Fitting a minibinder to the putative phosphatase YcdX

The starting design was a helical minibinder of 66 residues, with its second and third helices resting against the C-terminal end of its target, the putative phosphatase YcdX from Eubacteriales. Every structure and every change in binding described here was computed, and none was measured.

The target sequence: MKMLVDLHTHTISSGHAYSTISENALAASRKGLQLLGMTDHGPSMLGAPSLYHFGNLAIMPEELYGVRILPGVEANIISHEGELDLPINYLTRMKLVLAGLHVQCYPGGTIEQNTQAYIKAMENPFTDMMVHPGRPEFELDLEKIAYMSAQLQVPVEINNSSLAAGKKETQENCHRFASYMAKYKGPIIIGSDAHFWDRVGVFDRSLQLVEDAGILEDQILNISPQRVLDYLQDRRRRRFTTI

The starting binder: MSEKEKQKVKEVVELGKKLGLTDDEISKIEKKLKQNFKDAGGNEETVKEIYQFTLEEAKEIAAKKQ

Structure prediction before any mutation:
């Protein structure tokens, strides 16, 4: 099973990553990827770029080294109501909006509050996909998240970095989440969460987990650039029309 | 909104009338289109995409009346 897409990558703009978009795209090209998400952290994270960065992404070329670029954001959930840390007029201009919980950005709460925040962000019409639900800093009802992903048809990430570098609790949570995604047959993305160009397109831990959990190929958008692009087009159509 | 964006709104409203959409349908489409253009902030690619989806919506609504 070969992934042709990496939607979750960081550049030097995220503050804790050390590659340019050109370096990431070249690495993606050399690994045979066809579609790359430029998804730096939203502005509420310390060291992340301001809105000015996100407002100027239109200058990005459509392709670099034969790899299509989706200029976007890893938006931060900043409240129990699932609010994102970018205004609607900035989210409207992103080609890809990922959303997730981060320690520095979200106040925390009970499992019910955290799960509500995550699901509210998932229900936000400007959110394209959700990221890394298995991290232990915020306890989540992972079964409810997998169920809601399937009901709403919003992809949720099985994050390779969480599995590769995460503590035992994170790995256990990711395995449980993958089992629920297999049970409810919800849509999945596999993201590298690369913070340096050499990690772009590295999915070895996520692919093993997907196989072990019995997740089907037709659940995984990353297999096909066209699956991703069709999903994003449909998402934007619903966002921009009355129907 | 720019003058180009205002013209696109007018074109969509005229198309809706031509296709037989109701006044309520046209009003809802017009309101949504204006808000989307405002949110696009003059981004040319986003404006073009919004316009294309809106034209498709009007045609789909008209087709359902057949």

The target's Phe240 sat amid the binder's Lys32, Asn36, Ile50 and Phe53. Lys32 and Asn36 also hydrogen bonded to the target backbone, at Arg239 and Phe240 respectively. Along the binder's third helix, Glu45, Glu49 and Glu56 formed salt bridges with the target's Lys95, Arg236 and Arg237, while Glu57 met the target's tail. Off to one side, the binder's Asp39 and Asn43 touched a target helix running through Asn89 and Arg93.

Round one tried N43Y on this design, the current lead for the time being. The binder's Asn43 sat in a loop against the target's Arg93. The variant tied on predicted affinity and was set aside. Tyrosine also lay against Arg93, with minor shifts elsewhere, so the ring apparently did much the same job as the amide.

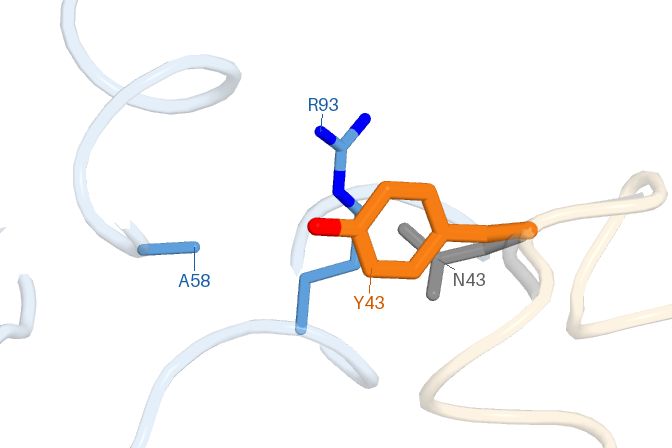
N43Y near the target's Ala58 and Arg93, with the old binder laid onto the new pose, the old side chain gray, the new one orange and target residues blue. These views use one predicted model apiece and draw its polar contacts as dashes; the text goes by what most predictions agree on, which may be fewer bonds.

Round two combined E45R/E49Y in the third helix, where the glutamates paired with the target's Lys95 and Arg236. Predicted target engagement was greatly reduced relative to the current lead. The variant could not be placed with confidence. Removing those acids and putting an arginine near a target lysine plausibly spoiled the charge match, though the blame could not be divided.

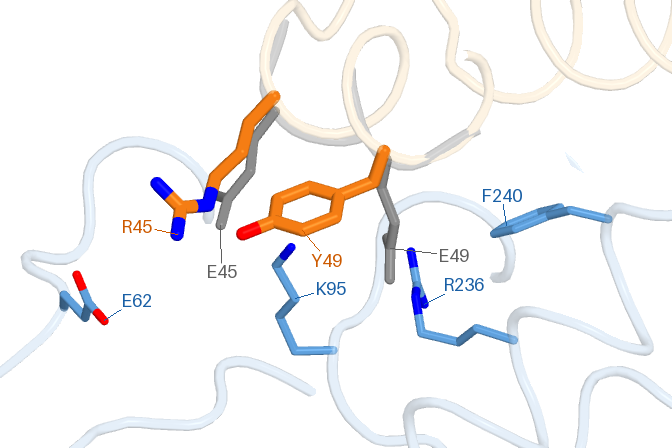
E45R/E49Y laid onto the earlier pose, near the target's Lys95, Arg236 and Phe240.

Round three brought A40L/E57T. The binder's Ala40 only grazed the target's Thr92 and Arg93, while Glu57 lay along Thr241, Thr242 and Ile243 and hydrogen bonded to Thr242. The predicted effect was much weaker binding. No reliable pose emerged. Leucine may have crowded position 40, or threonine may have been too short to cover the tail.

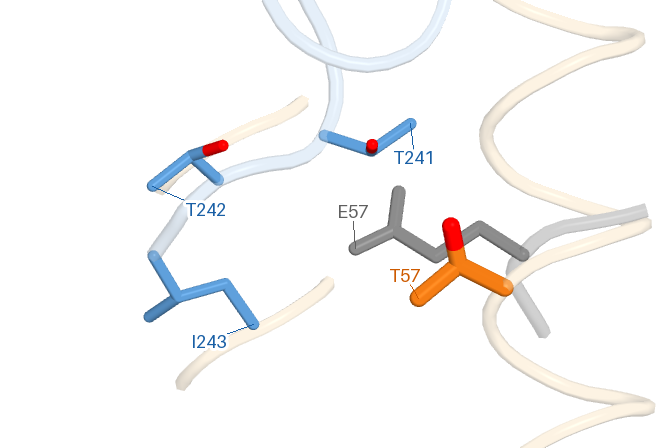
E57T beside the target's Thr241, Thr242 and Ile243.

Round four tested N43L/E49K, replacing the binder's loop contact with Arg93 and its partner for Arg236. With this pair, affinity was expected to fall steeply. The binder's position became uncertain. A lysine facing the target's arginine would turn attraction into repulsion, a reasonable explanation, although the leucine could also have contributed.

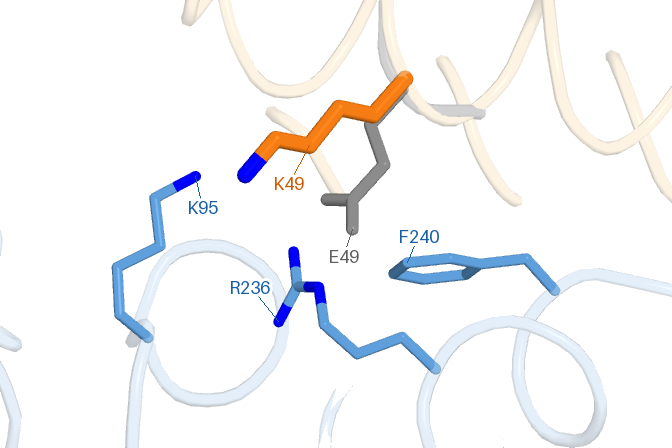
E49K laid onto the earlier pose, near the target's Lys95, Arg236 and Phe240.

Round five made the single replacement E57L, at the glutamate that hydrogen bonded to Thr242 in the target's tail. Modelled binding moved upward, and this variant became the current lead. Leucine gave up the hydrogen bonds but lay against Thr241 and Ile243, and the binder's Lys28 and Lys32 now reached Ile243 too. I infer that covering this greasy terminal residue was worth more than polar bonds that water could equally supply.

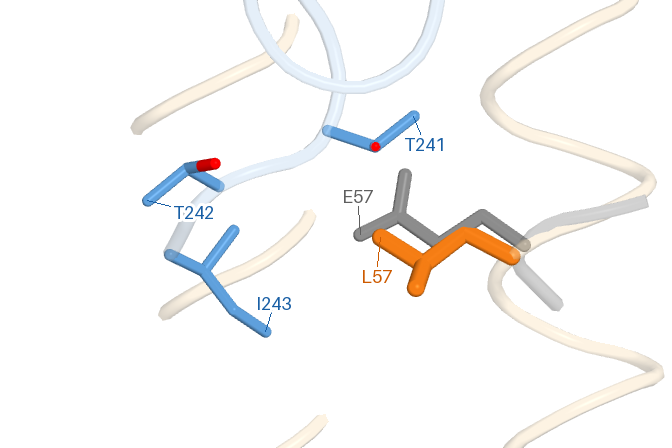
E57L beside the target's Thr241, Thr242 and Ile243.

Round six tried N43Y/F53L. The binder's Asn43 touched Arg93, and Phe53 spread across the target's Gln233, Arg236, Arg237 and Phe240. The predicted grip was tighter than before, so both replacements were carried forward. Tyr43 stayed on Arg93, while Leu53 touched just Arg237 and Phe240. Perhaps the smaller side chain settled more easily between them. The earlier tie for N43Y pointed toward the leucine, but that tie came from a different background, and F53L was never tested alone.

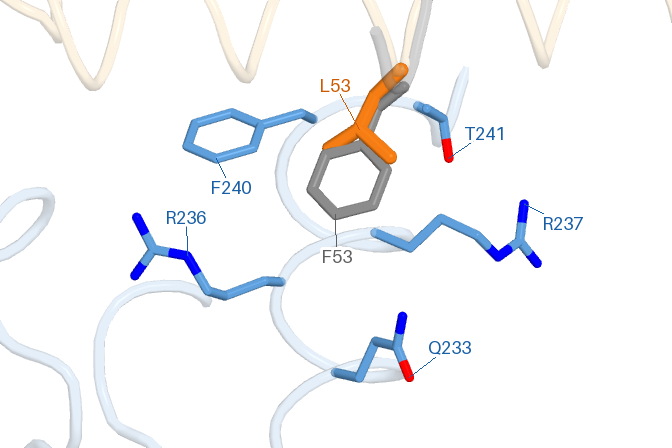
F53L among the target's Gln233, Arg236, Arg237, Phe240 and Thr241.

Round seven paired I50A/K59E. The binder's Ile50 rested on the target's Phe240, whereas Lys59 had no lasting contact with the target. This variant won on predicted affinity and took over as the current lead. Ala50 still touched Phe240, and the binder's Thr46 and Glu49 now joined it, as though trimming the side chain let the helix close in on the ring. Glu59 made no lasting contact either, but its charge might have suited this arginine-rich surface from a distance, so the credit stayed with the pair.

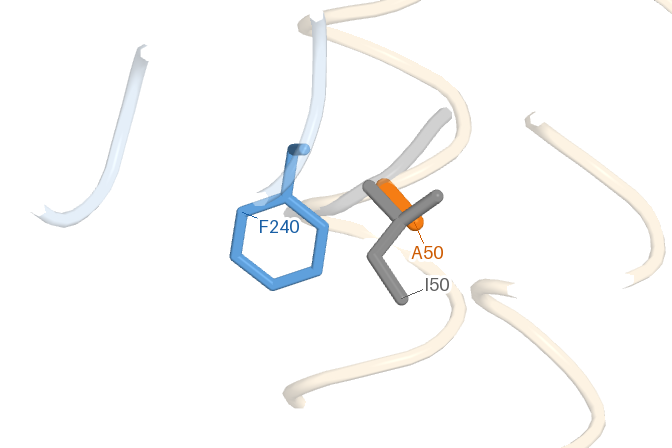
I50A beside the target's Phe240.

Round eight introduced E56D/I61Y. The binder's Glu56 formed a salt bridge with Arg237, and Ile61 just brushed Ile243. Computed engagement dropped far below that of the current lead. There was no dependable pose to inspect. Aspartate keeps the charge but has less reach and favors helices less, and tyrosine may have crowded the target's tail. Either could have been responsible.

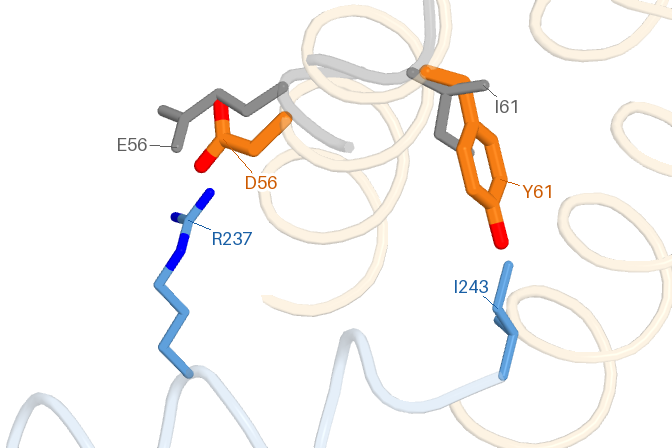
E56D/I61Y laid onto the earlier pose, near the target's Arg237 and Ile243.

Round nine tested E49W by itself. The binder's Glu49 now lay against Phe240 as well as pairing with Arg236. The modelled result was far weaker binding. Tryptophan kept the Phe240 contact but lost Arg236, and the binder's Leu57 came away from Ile243. A salt bridge between the binder's Glu45 and the target's Lys95, absent in the current lead, reappeared without rescuing the variant. This suggested that position 49 needed its acid, in keeping with the earlier tyrosine and lysine variants.

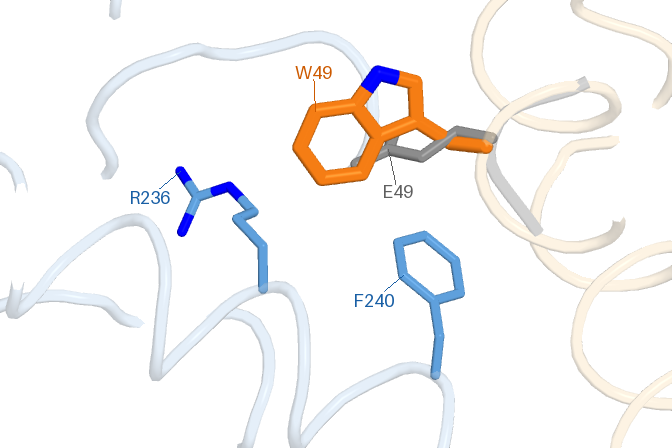
E49W beside the target's Arg236 and Phe240.

Round ten made the replacement L57A, where the binder's leucine covered Thr241 and Ile243. With alanine there, affinity was predicted to fall sharply. Ala57 reached only Thr241, and although the binder's Ile29 picked up Ile243, that did not compensate. Position 57 seemed to need enough length to reach the terminal isoleucine, which would also fit the earlier threonine result.

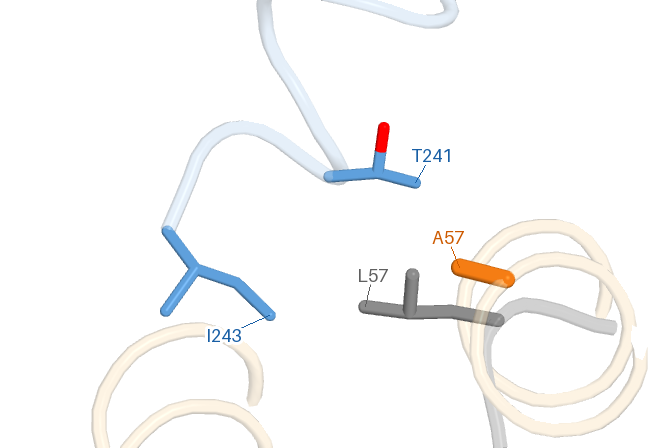
L57A beside the target's Thr241 and Ile243.

Round eleven tried Y43N/L53F, restoring the starting residues where Tyr43 touched Arg93 and Leu53 touched Arg237 and Phe240. Modelled binding moved downward, so the current lead stayed. The restored residues touched the same partners, and the binder's Glu45 again paired with Lys95. The contacts did not explain the loss, but the result agreed with round six in favoring tyrosine and leucine as a pair.

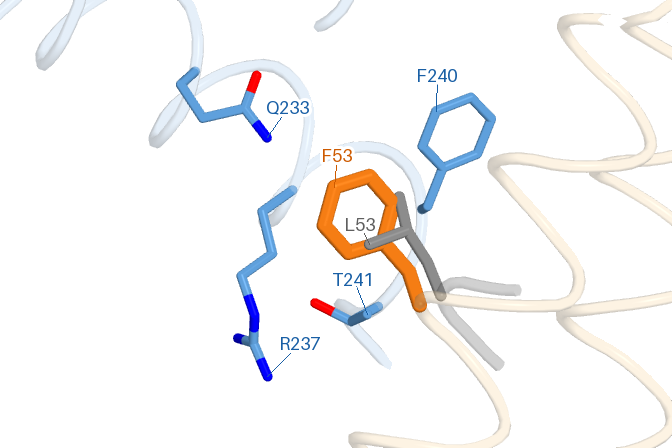
L53F among the target's Gln233, Arg237, Phe240 and Thr241.

Round twelve combined K28R/Y43E. The binder's Lys28, in the second helix, leaned on Ile243, and Tyr43 on Arg93. The computed grip was looser than before. Both new residues kept the same partners, leaving no clear structural reason. Notably, Glu43 touched Arg93 without forming a salt bridge, so placing an acid near an arginine did not guarantee an ion pair.

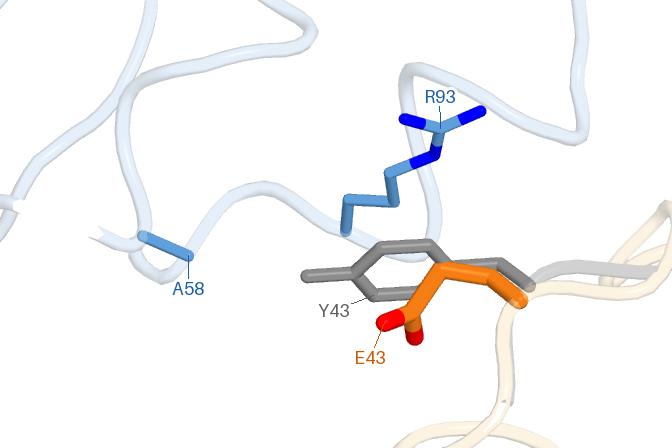
Y43E near the target's Ala58 and Arg93.

Round thirteen brought N36K/L53F. The binder's Asn36 lay against Phe240 and hydrogen bonded to its backbone, while Leu53 touched Phe240 and Arg237. The variant lost heavily on predicted affinity. It had no trustworthy pose. Since Phe53 had been compatible with a defined pose before, suspicion fell on Lys36, which would replace a compact hydrogen-bonding amide with a long positive side chain, though it was not tested separately.

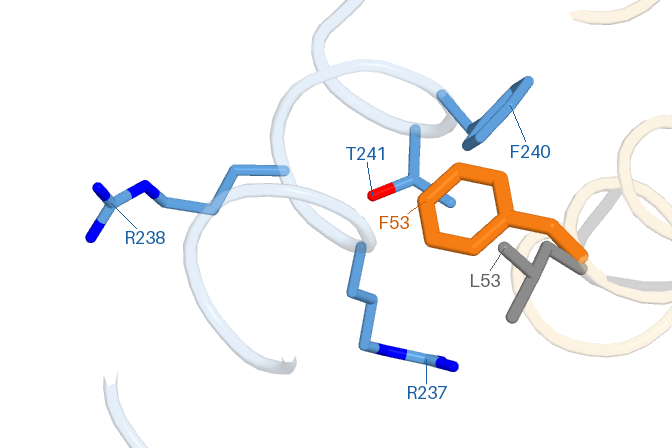
L53F laid onto the earlier pose, near the target's Arg237, Arg238, Phe240 and Thr241.

Round fourteen tested E49Q/L53W. The binder's Glu49 paired with Arg236, Leu53 touched Arg237, and both met Phe240. Predicted engagement was much reduced relative to the current lead. Gln49 held no lasting contact, while Trp53 spread over Arg236, Arg237 and Phe240. The binder's Asp39 gained the target's Phe126, and Glu45 regained Lys95. The added contacts apparently could not offset the lost charge, the added bulk, or both.

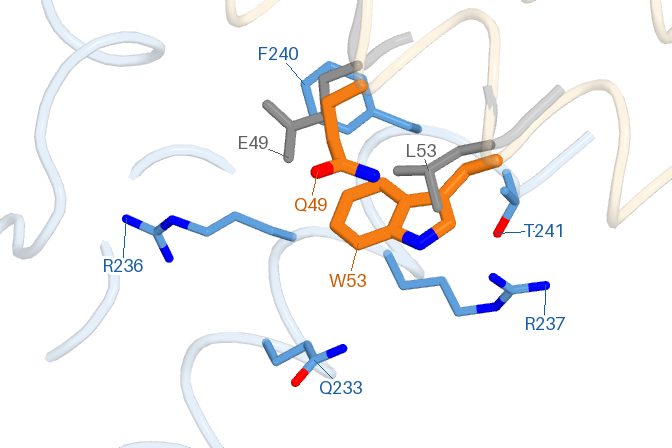
E49Q/L53W among the target's Gln233, Arg236, Arg237, Phe240 and Thr241.

Round fifteen made the single replacement K32I. The binder's Lys32 stretched along Phe240, Thr242 and Ile243 and hydrogen bonded to the backbone of Arg239. Binding was predicted to become much weaker. No convincing placement was found. Isoleucine is shorter, branched and has no side-chain hydrogen-bond donor, so it probably could match neither lysine's reach nor its hold on the backbone.

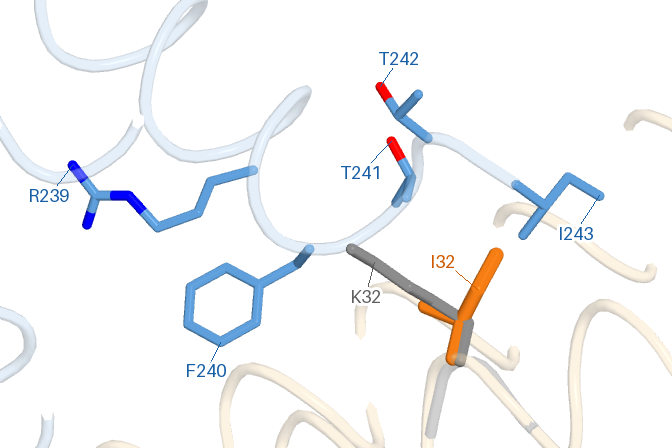
K32I laid onto the earlier pose, beside the target's Arg239 through Ile243.

Round sixteen tried E60A. In the current lead, the binder's Glu60 joined Glu56 in pairing with the target's Arg237. With this replacement, affinity was predicted to fall. Ala60 made no lasting contact, which suggested that the salt bridge contributed even with another acid close by.

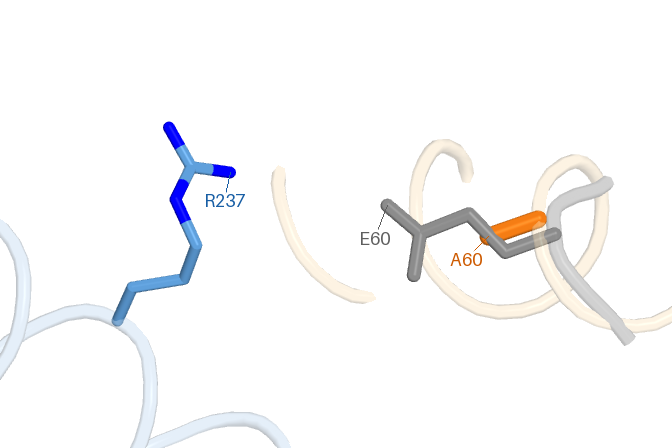
E60A near the target's Arg237.

The best design overall was therefore the one from round seven, carrying N43Y/I50A/F53L/E57L/K59E. It had a confidently modelled interface and was predicted to bind far better than the start.

Its sequence: MSEKEKQKVKEVVELGKKLGLTDDEISKIEKKLKQNFKDAGGYEETVKEAYQLTLELAEEIAAKKQ

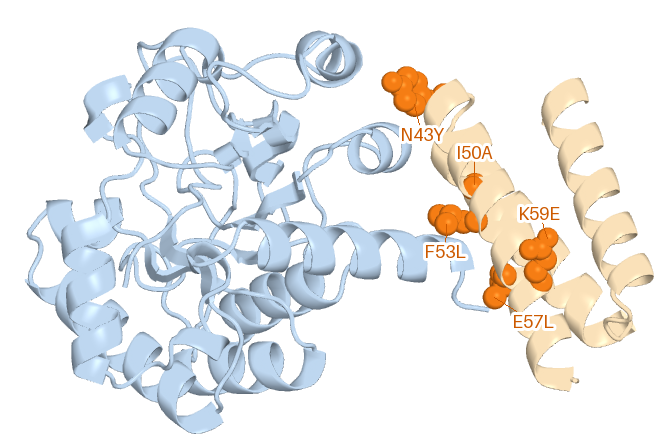
The whole final complex, with the target pale blue, the binder pale orange and the side chains that differ from the start as orange spheres.

So what did this target want from a binder? The predictions favored modest nonpolar side chains around its Phe240, with alanine at binder position 50 and leucine at 53, though each arrived alongside another replacement. They favored a leucine at 57, long enough to cover the target's Ile243. They favored keeping Lys32 and, less directly, Asn36, which held the target backbone. They also favored glutamates facing the target's arginines: position 49 for Arg236, and 60 and probably 56 for Arg237. Tyrosine at 43 was acceptable against Arg93, with no demonstrated benefit of its own, and the salt bridge to Lys95 appeared dispensable.

The predictions argued against giving up the acid at 49 or 60, shrinking the side chain at 57 or swapping Lys32 for a branched hydrophobic residue, and more tentatively against aromatic bulk at 53. They favored side chains sized to fit around Phe240 and the tail, flanked by acids that could reach the neighboring arginines.